# Nanobody mutations against a SPOR domain-containing protein

The target is a SPOR domain-containing protein from Candidatus Schekmanbacteria.

Target sequence: MKNSYYTVKVAIFTISKFADSQYESLKKKGYDVYIETVGGFGRKKSYTVGVGEFKSKVEAEKIAETIRTMERLKAEVIDIRF

Starting nanobody, numbered sequentially along the chain: QVQLQESGGGLVQAGGSLRLSCAVSGIRRIPSDWYWYRQAPGKQRELVAIIFGNGMIVYADSAKGRFTISRDNTKNTVYLQMDNLKPEDTAVYYCNAVNSDDEYWGQGTQVTVSS

Predicted complex (target, then binder):
Amino acid sequence: MKNSYYTVKVAIFTISKFADSQYESLKKKGYDVYIETVGGFGRKKSYTVGVGEFKSKVEAEKIAETIRTMERLKAEVIDIRF
Amino acid sequence: QVQLQESGGGLVQAGGSLRLSCAVSGIRRIPSDWYWYRQAPGKQRELVAIIFGNGMIVYADSAKGRFTISRDNTKNTVYLQMDNLKPEDTAVYYCNAVNSDDEYWGQGTQVTVSS
């Protein structure tokens, strides 16, 4: 039973403070936002700001459209497998 | 089979008000997130207002301060109160809802604002 979900990737930052700022802005508006730290194995760390955990791609795409149009941010639905 | 039906559109003078309704029927599972879109002649359809299941409400800049989205869960109905209407609000208004992988659209209701 492979578990998977969809999430909406909003931004990638190399400076943690900028990711935190984006996170707080979206959180105050009610989005289910998170930060994921990537890298650090001999590579520069990056901080991905994402929104939500969806079983439905349709639901994820609606959230992405909302973020693009209402918040004027980039948004990409990605499939997460684990 | 789920169906969405908009009502409440019509002709109104600038500065006037209309209240749009979106009723759902044929429900197996009540959608939690509800959207209003509009499409003016010759333009792309645009998002106007959203009410999410957790109560979060989002408005497009063109709607802020003039439009109010609300819902009545006892009637499975979502409303868009439109105040201080302007000619540029003239459009067909669509109700939209999502339930898992299913997306539902109403057929639209015409709103015409005369100057």
């Amino acid at each position: 039973m492979k578990n998977s979900y969809y999430t909406v990737k909003v931004a990638i930052f190399t400076i943690s403070k900028f990711a935190d700022s984006q996170y707080e802005s979206l959180k105050k508006k009610g989005y289910d936002v998170y930060i994921e730290t990537v890298g650090g194995f001999g590579r520069k760390k990056s901080y991905t700001v994402g929104v939500g955990e969806f079983k439905s791609k349709v639901e994820a795409e609606k959230i992405a459209e909302t973020i693009r149009t209402m918040e004027r941010l980039k948004a990409e639905v990605i499939d997460i497998r684990f | 089979q789920v169906q969405l039906q908009e009502s409440g559109g019509g002709l109104v003078q600038a500065g006037g008000s209309l209240r749009l309704s979106c009723a759902v029927s044929g429900i197996r599972r009540i959608p939690s997130d509800w959207y209003w879109y509009r499409q003016a002649p010759g333009k792309q359809r645009e998002l106007v207002a959203i009410i999410f299941g957790n109560g979060m409400i989002v408005y497009a800049d063109s709607a802020k301060g003039r439009f109010t989205i609300s819902r009545d869960n006892t009637k499975n109905t979502v409303y868009l109160q439109m105040d201080n209407l302007k000619p540029e609000d003239t459009a067909v208004y669509y109700c939209n809802a999502v339930n898992s992988d299913d997306e539902y659209w109403g057929q639209g209701t015409q709103v015409t604002v005369s100057s």

All structures and outcomes here are computed predictions, untested by experiment.

## Round 1: p.Val58Arg

Q: What does arginine do at the binder's CDR2 position 58?

A: The variant scores above the starting design and becomes the reference, the design to beat. Valine rests against target Met70. Arginine instead forms a salt bridge with target Glu71 and lies along target Lys29. The new charge pair probably outweighs repulsion from that lysine.

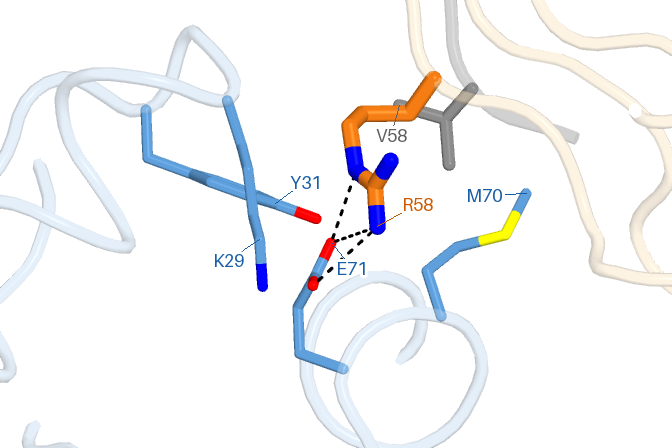
p.Val58Arg near target Lys29, Met70 and Glu71, with the old side chain gray, the new one orange and target residues blue. The close-ups each come from a single predicted structure, whose polar contacts are dashed; some don't hold up in repeat predictions, and the text doesn't count them.

## Round 2: p.Phe52Val + p.Arg58Tyr

Q: How do these two CDR2 mutations fare together?

A: Predicted affinity is far lower, and no reliable pose emerges. In the reference, binder Phe52 contacts target Gly30 and Tyr31, while binder Arg58 pairs with target Glu71. Valine has less reach and tyrosine lacks the charge, so either could be responsible.

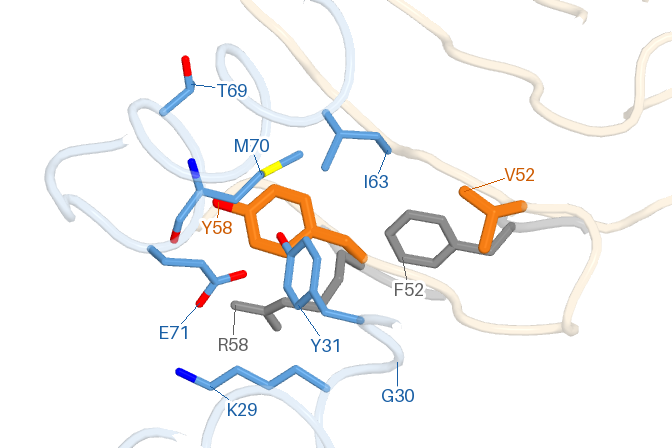
p.Phe52Val + p.Arg58Tyr overlaid on the reference pose, near target Gly30, Tyr31 and Glu71.

## Round 3: p.Tyr35Ile + p.Ser100Met

Q: What follows from isoleucine in CDR1 and methionine in CDR3?

A: The pair scores about level with the reference and is not kept. Binder Ile35 sits against target Lys62, as tyrosine does. Binder Met100 retains the hydrogen bond to target Ser56, which uses the binder's backbone. Both main contacts survive, which may explain the tie.

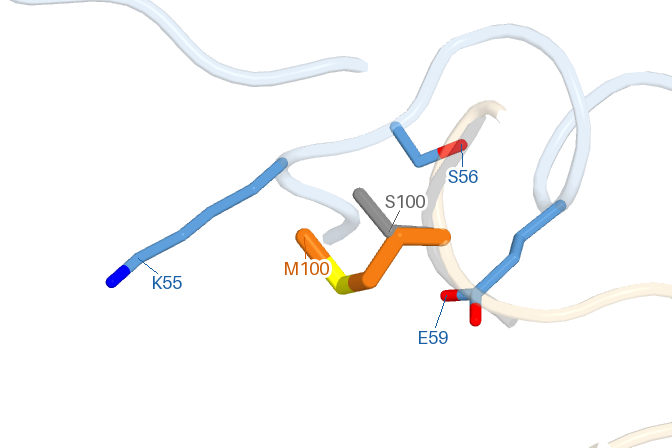
p.Ser100Met beside target Lys55, Ser56 and Glu59.

## Round 4: p.Tyr35Gln

Q: What about glutamine at CDR1 position 35?

A: This scores far below the reference, and the binder cannot be placed with confidence. Tyrosine and isoleucine both offer nonpolar surface to target Lys62, whose side chain is largely hydrocarbon. Polar glutamine is probably a poor substitute.

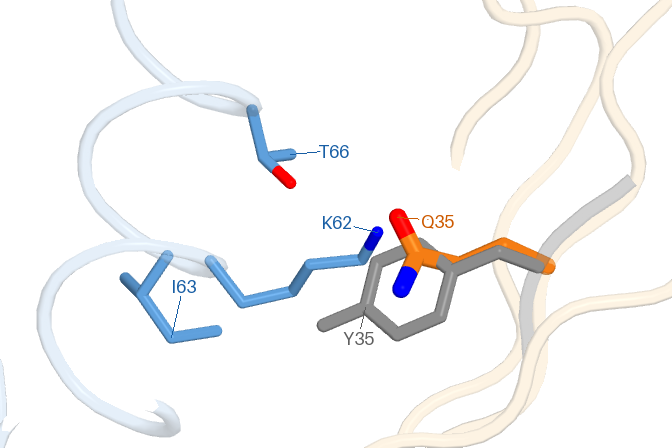
p.Tyr35Gln overlaid on the reference pose, near target Lys62, Ile63 and Thr66.

## Round 5: p.Asp101Gln

Q: What happens when this CDR3 aspartate becomes glutamine?

A: Predicted affinity is lower. Binder Asp101 hydrogen-bonds to target Ser56, whereas glutamine finds no lasting partner. The short, charged carboxylate seems better suited to that serine than a longer, neutral amide.

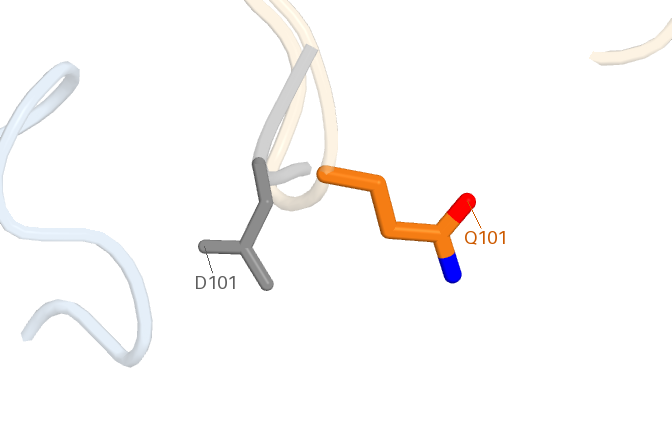
p.Asp101Gln, with the reference binder overlaid on the new pose.

## Round 6: p.Phe52Leu

Q: How does leucine compare with phenylalanine in CDR2?

A: Leucine scores above it, giving a new reference. Phenylalanine lies against target Gly30 and Tyr31, while leucine only grazes target Ile63. However, binder Met56 gains contact with target Tyr31, and binder Arg58 with target Met70. The smaller side chain may let its neighbours settle closer, although binder Tyr37 and Val98 each give up some packing.

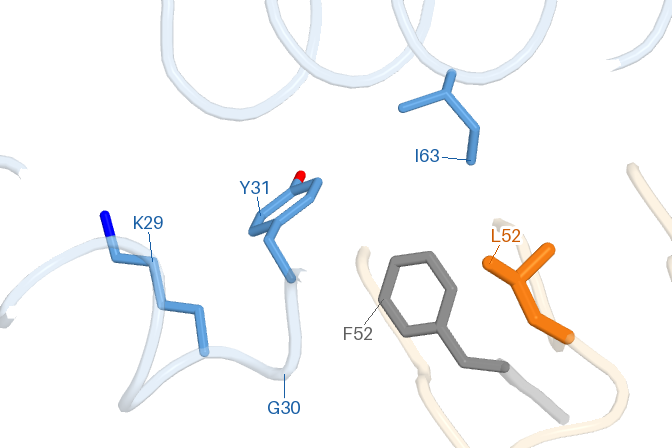
p.Phe52Leu among target Lys29, Gly30, Tyr31 and Ile63.

## Round 7: p.Arg58His

Q: What does histidine do at CDR2 position 58?

A: Predicted affinity is far lower, with no dependable pose. Arginine reaches target Glu71 and lies across target Lys29 and Met70; histidine is shorter and mostly neutral. Since valine docks without a salt bridge, the ring may also fit poorly, as tyrosine's might in round 2.

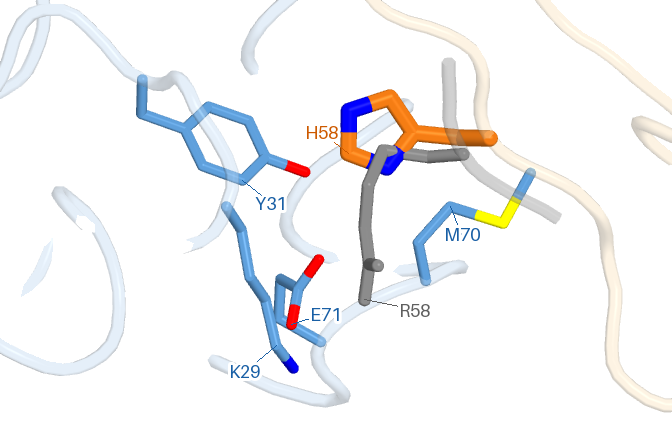
p.Arg58His near target Lys29, Met70 and Glu71.

## Round 8: p.Leu52Gly

Q: What if CDR2 position 52 has no side chain?

A: The variant scores below the reference. Leucine's light touch on target Ile63 disappears, and a new hydrogen bond from binder Asn54 to the backbone of target Gly30 does not compensate. Glycine may leave a gap or loosen the loop.

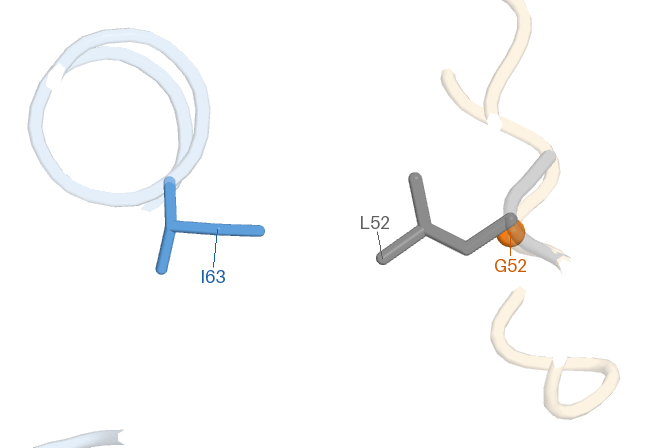
p.Leu52Gly beside target Ile63.

## Round 9: p.Gly53Ser + p.Ser100Gly

Q: What comes of CDR2 gaining a serine while CDR3 loses one?

A: Predicted affinity is higher, and both mutations enter the reference. Binder position 53 makes no stable target contact as either residue. Binder position 100 keeps its backbone hydrogen bonds to target Ser56 and Glu59. The contacts do not explain the gain, and neither mutation can be credited alone.

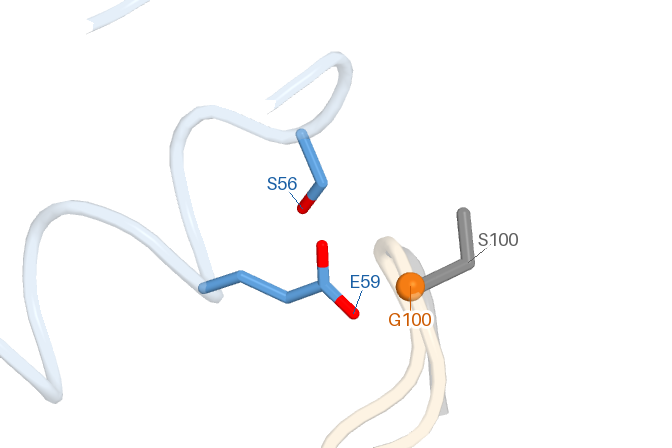
p.Ser100Gly beside target Ser56 and Glu59.

## Round 10: p.Pro31Lys

Q: How does lysine fare in place of this CDR1 proline?

A: It scores below the reference. Neither residue holds a contact with the target, so the interface offers no explanation. Proline restricts the backbone and may help shape the loop.

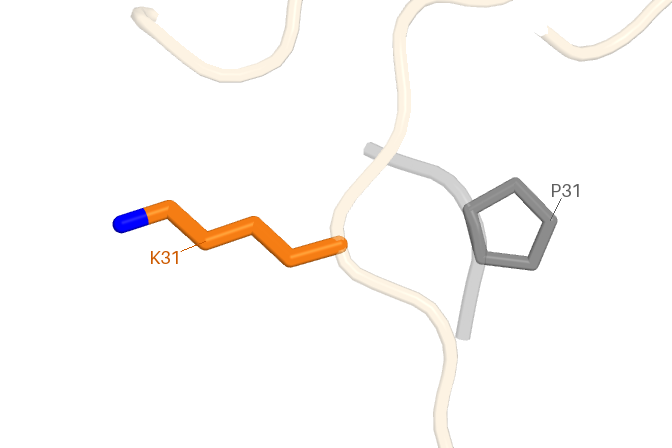
p.Pro31Lys, with the reference binder overlaid on the new pose.

## Round 11: p.Tyr35Glu + p.Asn99Pro

Q: What do glutamate in CDR1 and proline in CDR3 do together?

A: The pair scores far below the reference and yields no trustworthy pose. Binder Tyr35 normally leans on target Lys62, and binder Asn99 just brushes target Glu59. Glutamate could attract the lysine but, like glutamine, offers little nonpolar surface. Proline might also distort CDR3, so the cause is unresolved.

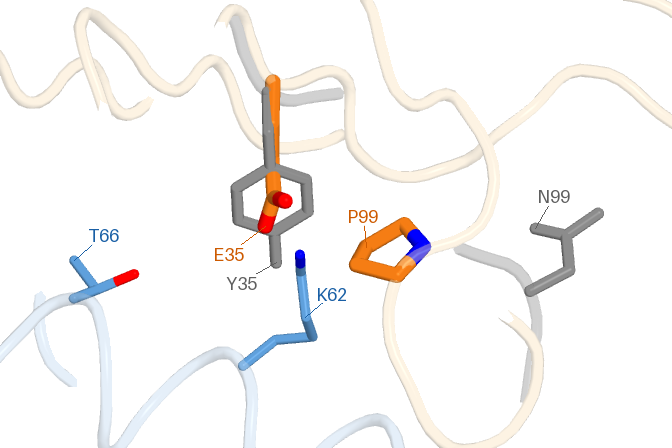
p.Tyr35Glu + p.Asn99Pro overlaid on the reference pose, near target Lys62 and Thr66.

## Round 12: p.Ile50Arg

Q: What does arginine do at CDR2 position 50?

A: Predicted affinity is far lower, and the docking becomes uncertain. Binder Ile50 sits against target Thr66, near target Ile63 and Met70. This largely nonpolar patch probably cannot accommodate a long, charged side chain.

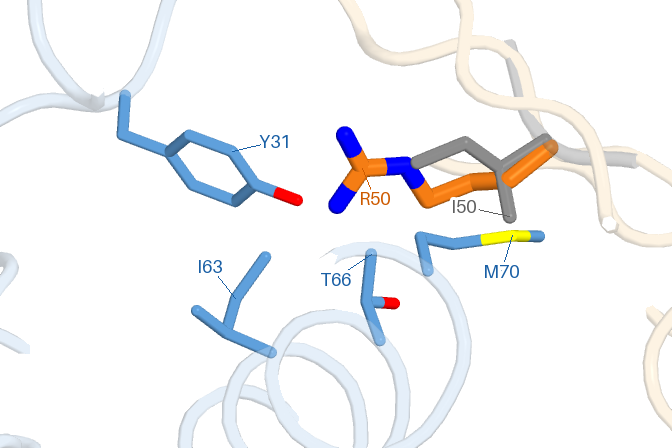
p.Ile50Arg overlaid on the reference pose, near target Ile63, Thr66 and Met70.

## Round 13: p.Met56Ile

Q: How does isoleucine compare with methionine at CDR2 position 56?

A: Isoleucine scores below methionine. Binder Met56 spans target Lys29, Gly30 and Tyr31, but isoleucine touches only the last two. A flexible, unbranched chain appears to follow this surface better.

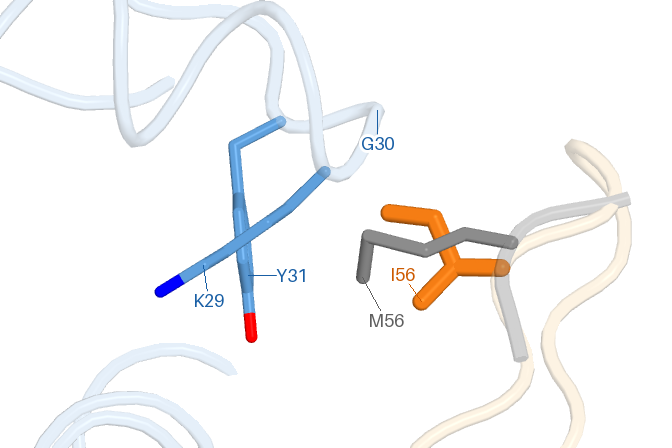
p.Met56Ile beside target Lys29, Gly30 and Tyr31.

## Round 14: p.Asp33Gly

Q: What is the effect of removing this CDR1 charge?

A: Predicted affinity is essentially unchanged, so the reference stays. Binder Asp33 sits near target Glu59, another negative charge. Glycine removes that pairing, and binder Ser32 gains a hydrogen bond to the glutamate. Either the repulsion is mild or added flexibility offsets the relief.

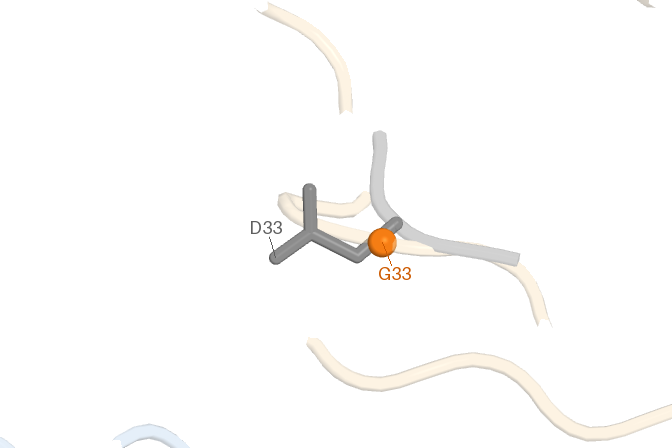
p.Asp33Gly in the binder's CDR1.

## Round 15: p.Ile30Ser

Q: What happens with serine at CDR1 position 30?

A: The variant scores about the same and is not carried forward. Neither isoleucine nor serine engages the target steadily, consistent with a position outside the interface.

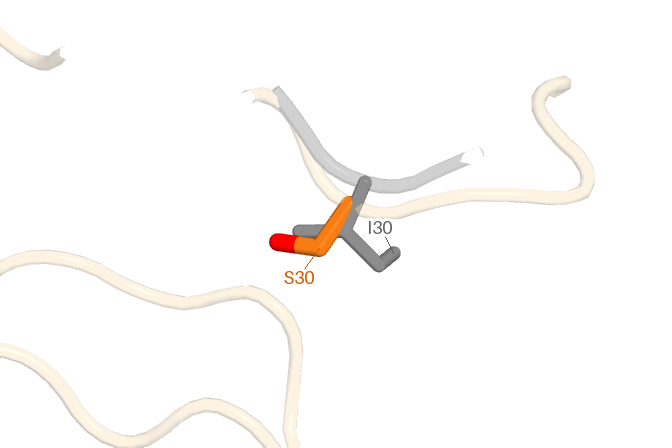
p.Ile30Ser in the binder's CDR1.

## Round 16: p.Asn96Ser

Q: How does serine fare at the base of CDR3?

A: Predicted affinity is lower. Both residues hydrogen-bond to target Lys62, and the variant even adds packing through binder Val98 and Glu103. The contacts leave the loss unexplained, though asparagine's longer reach may give better geometry.

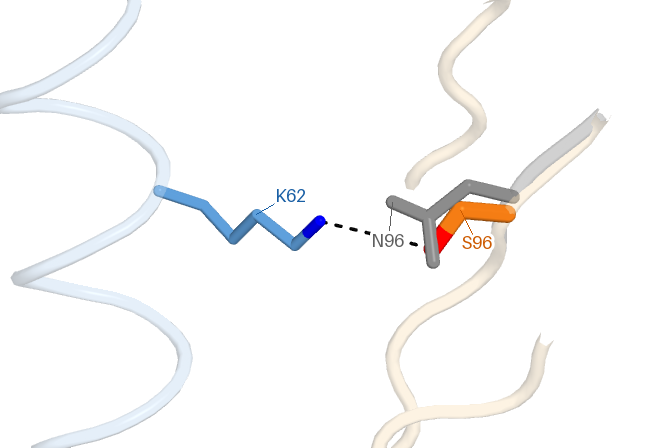
p.Asn96Ser beside target Lys62.

## The final design

The best design is the reference from round 9, carrying p.Phe52Leu + p.Gly53Ser + p.Val58Arg + p.Ser100Gly. It scores far above the start, and its interface is predicted with moderate confidence.

Final sequence: QVQLQESGGGLVQAGGSLRLSCAVSGIRRIPSDWYWYRQAPGKQRELVAIILSNGMIRYADSAKGRFTISRDNTKNTVYLQMDNLKPEDTAVYYCNAVNGDDEYWGQGTQVTVSS

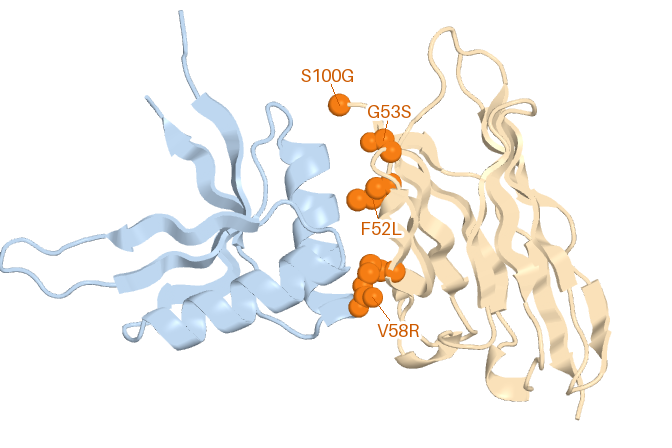
The final complex, with the target pale blue, the binder pale orange and the changed side chains as orange spheres.

## What this target wants from a binder

The predictions favor surrounding target Lys62 with both polar and nonpolar partners. Binder Tyr37 and Asn96 supply hydrogen bonds, Glu103 a salt bridge, and Tyr35 and Val98 packing. Binder position 35 seems to need nonpolar bulk, from tyrosine or possibly isoleucine.

Nearby, binder Leu47 and Ile50 cover the patch around target Thr66. In CDR2, the predictions favor mid-sized leucine at 52 and flexible methionine at 56. Binder Arg58 pairs with target Glu71, and binder Asp61 with target Arg72, although position 61 is never varied. Target Ser56 is met by binder Asp101 and the backbone of position 100, where the side chain appears to have more freedom.

In the binder, the predictions argue most strongly against glutamine at 35, arginine at 50 and histidine at 58. Glycine at 52, isoleucine at 56, serine at 96, glutamine at 101 and lysine in place of Pro31 also lower predicted affinity.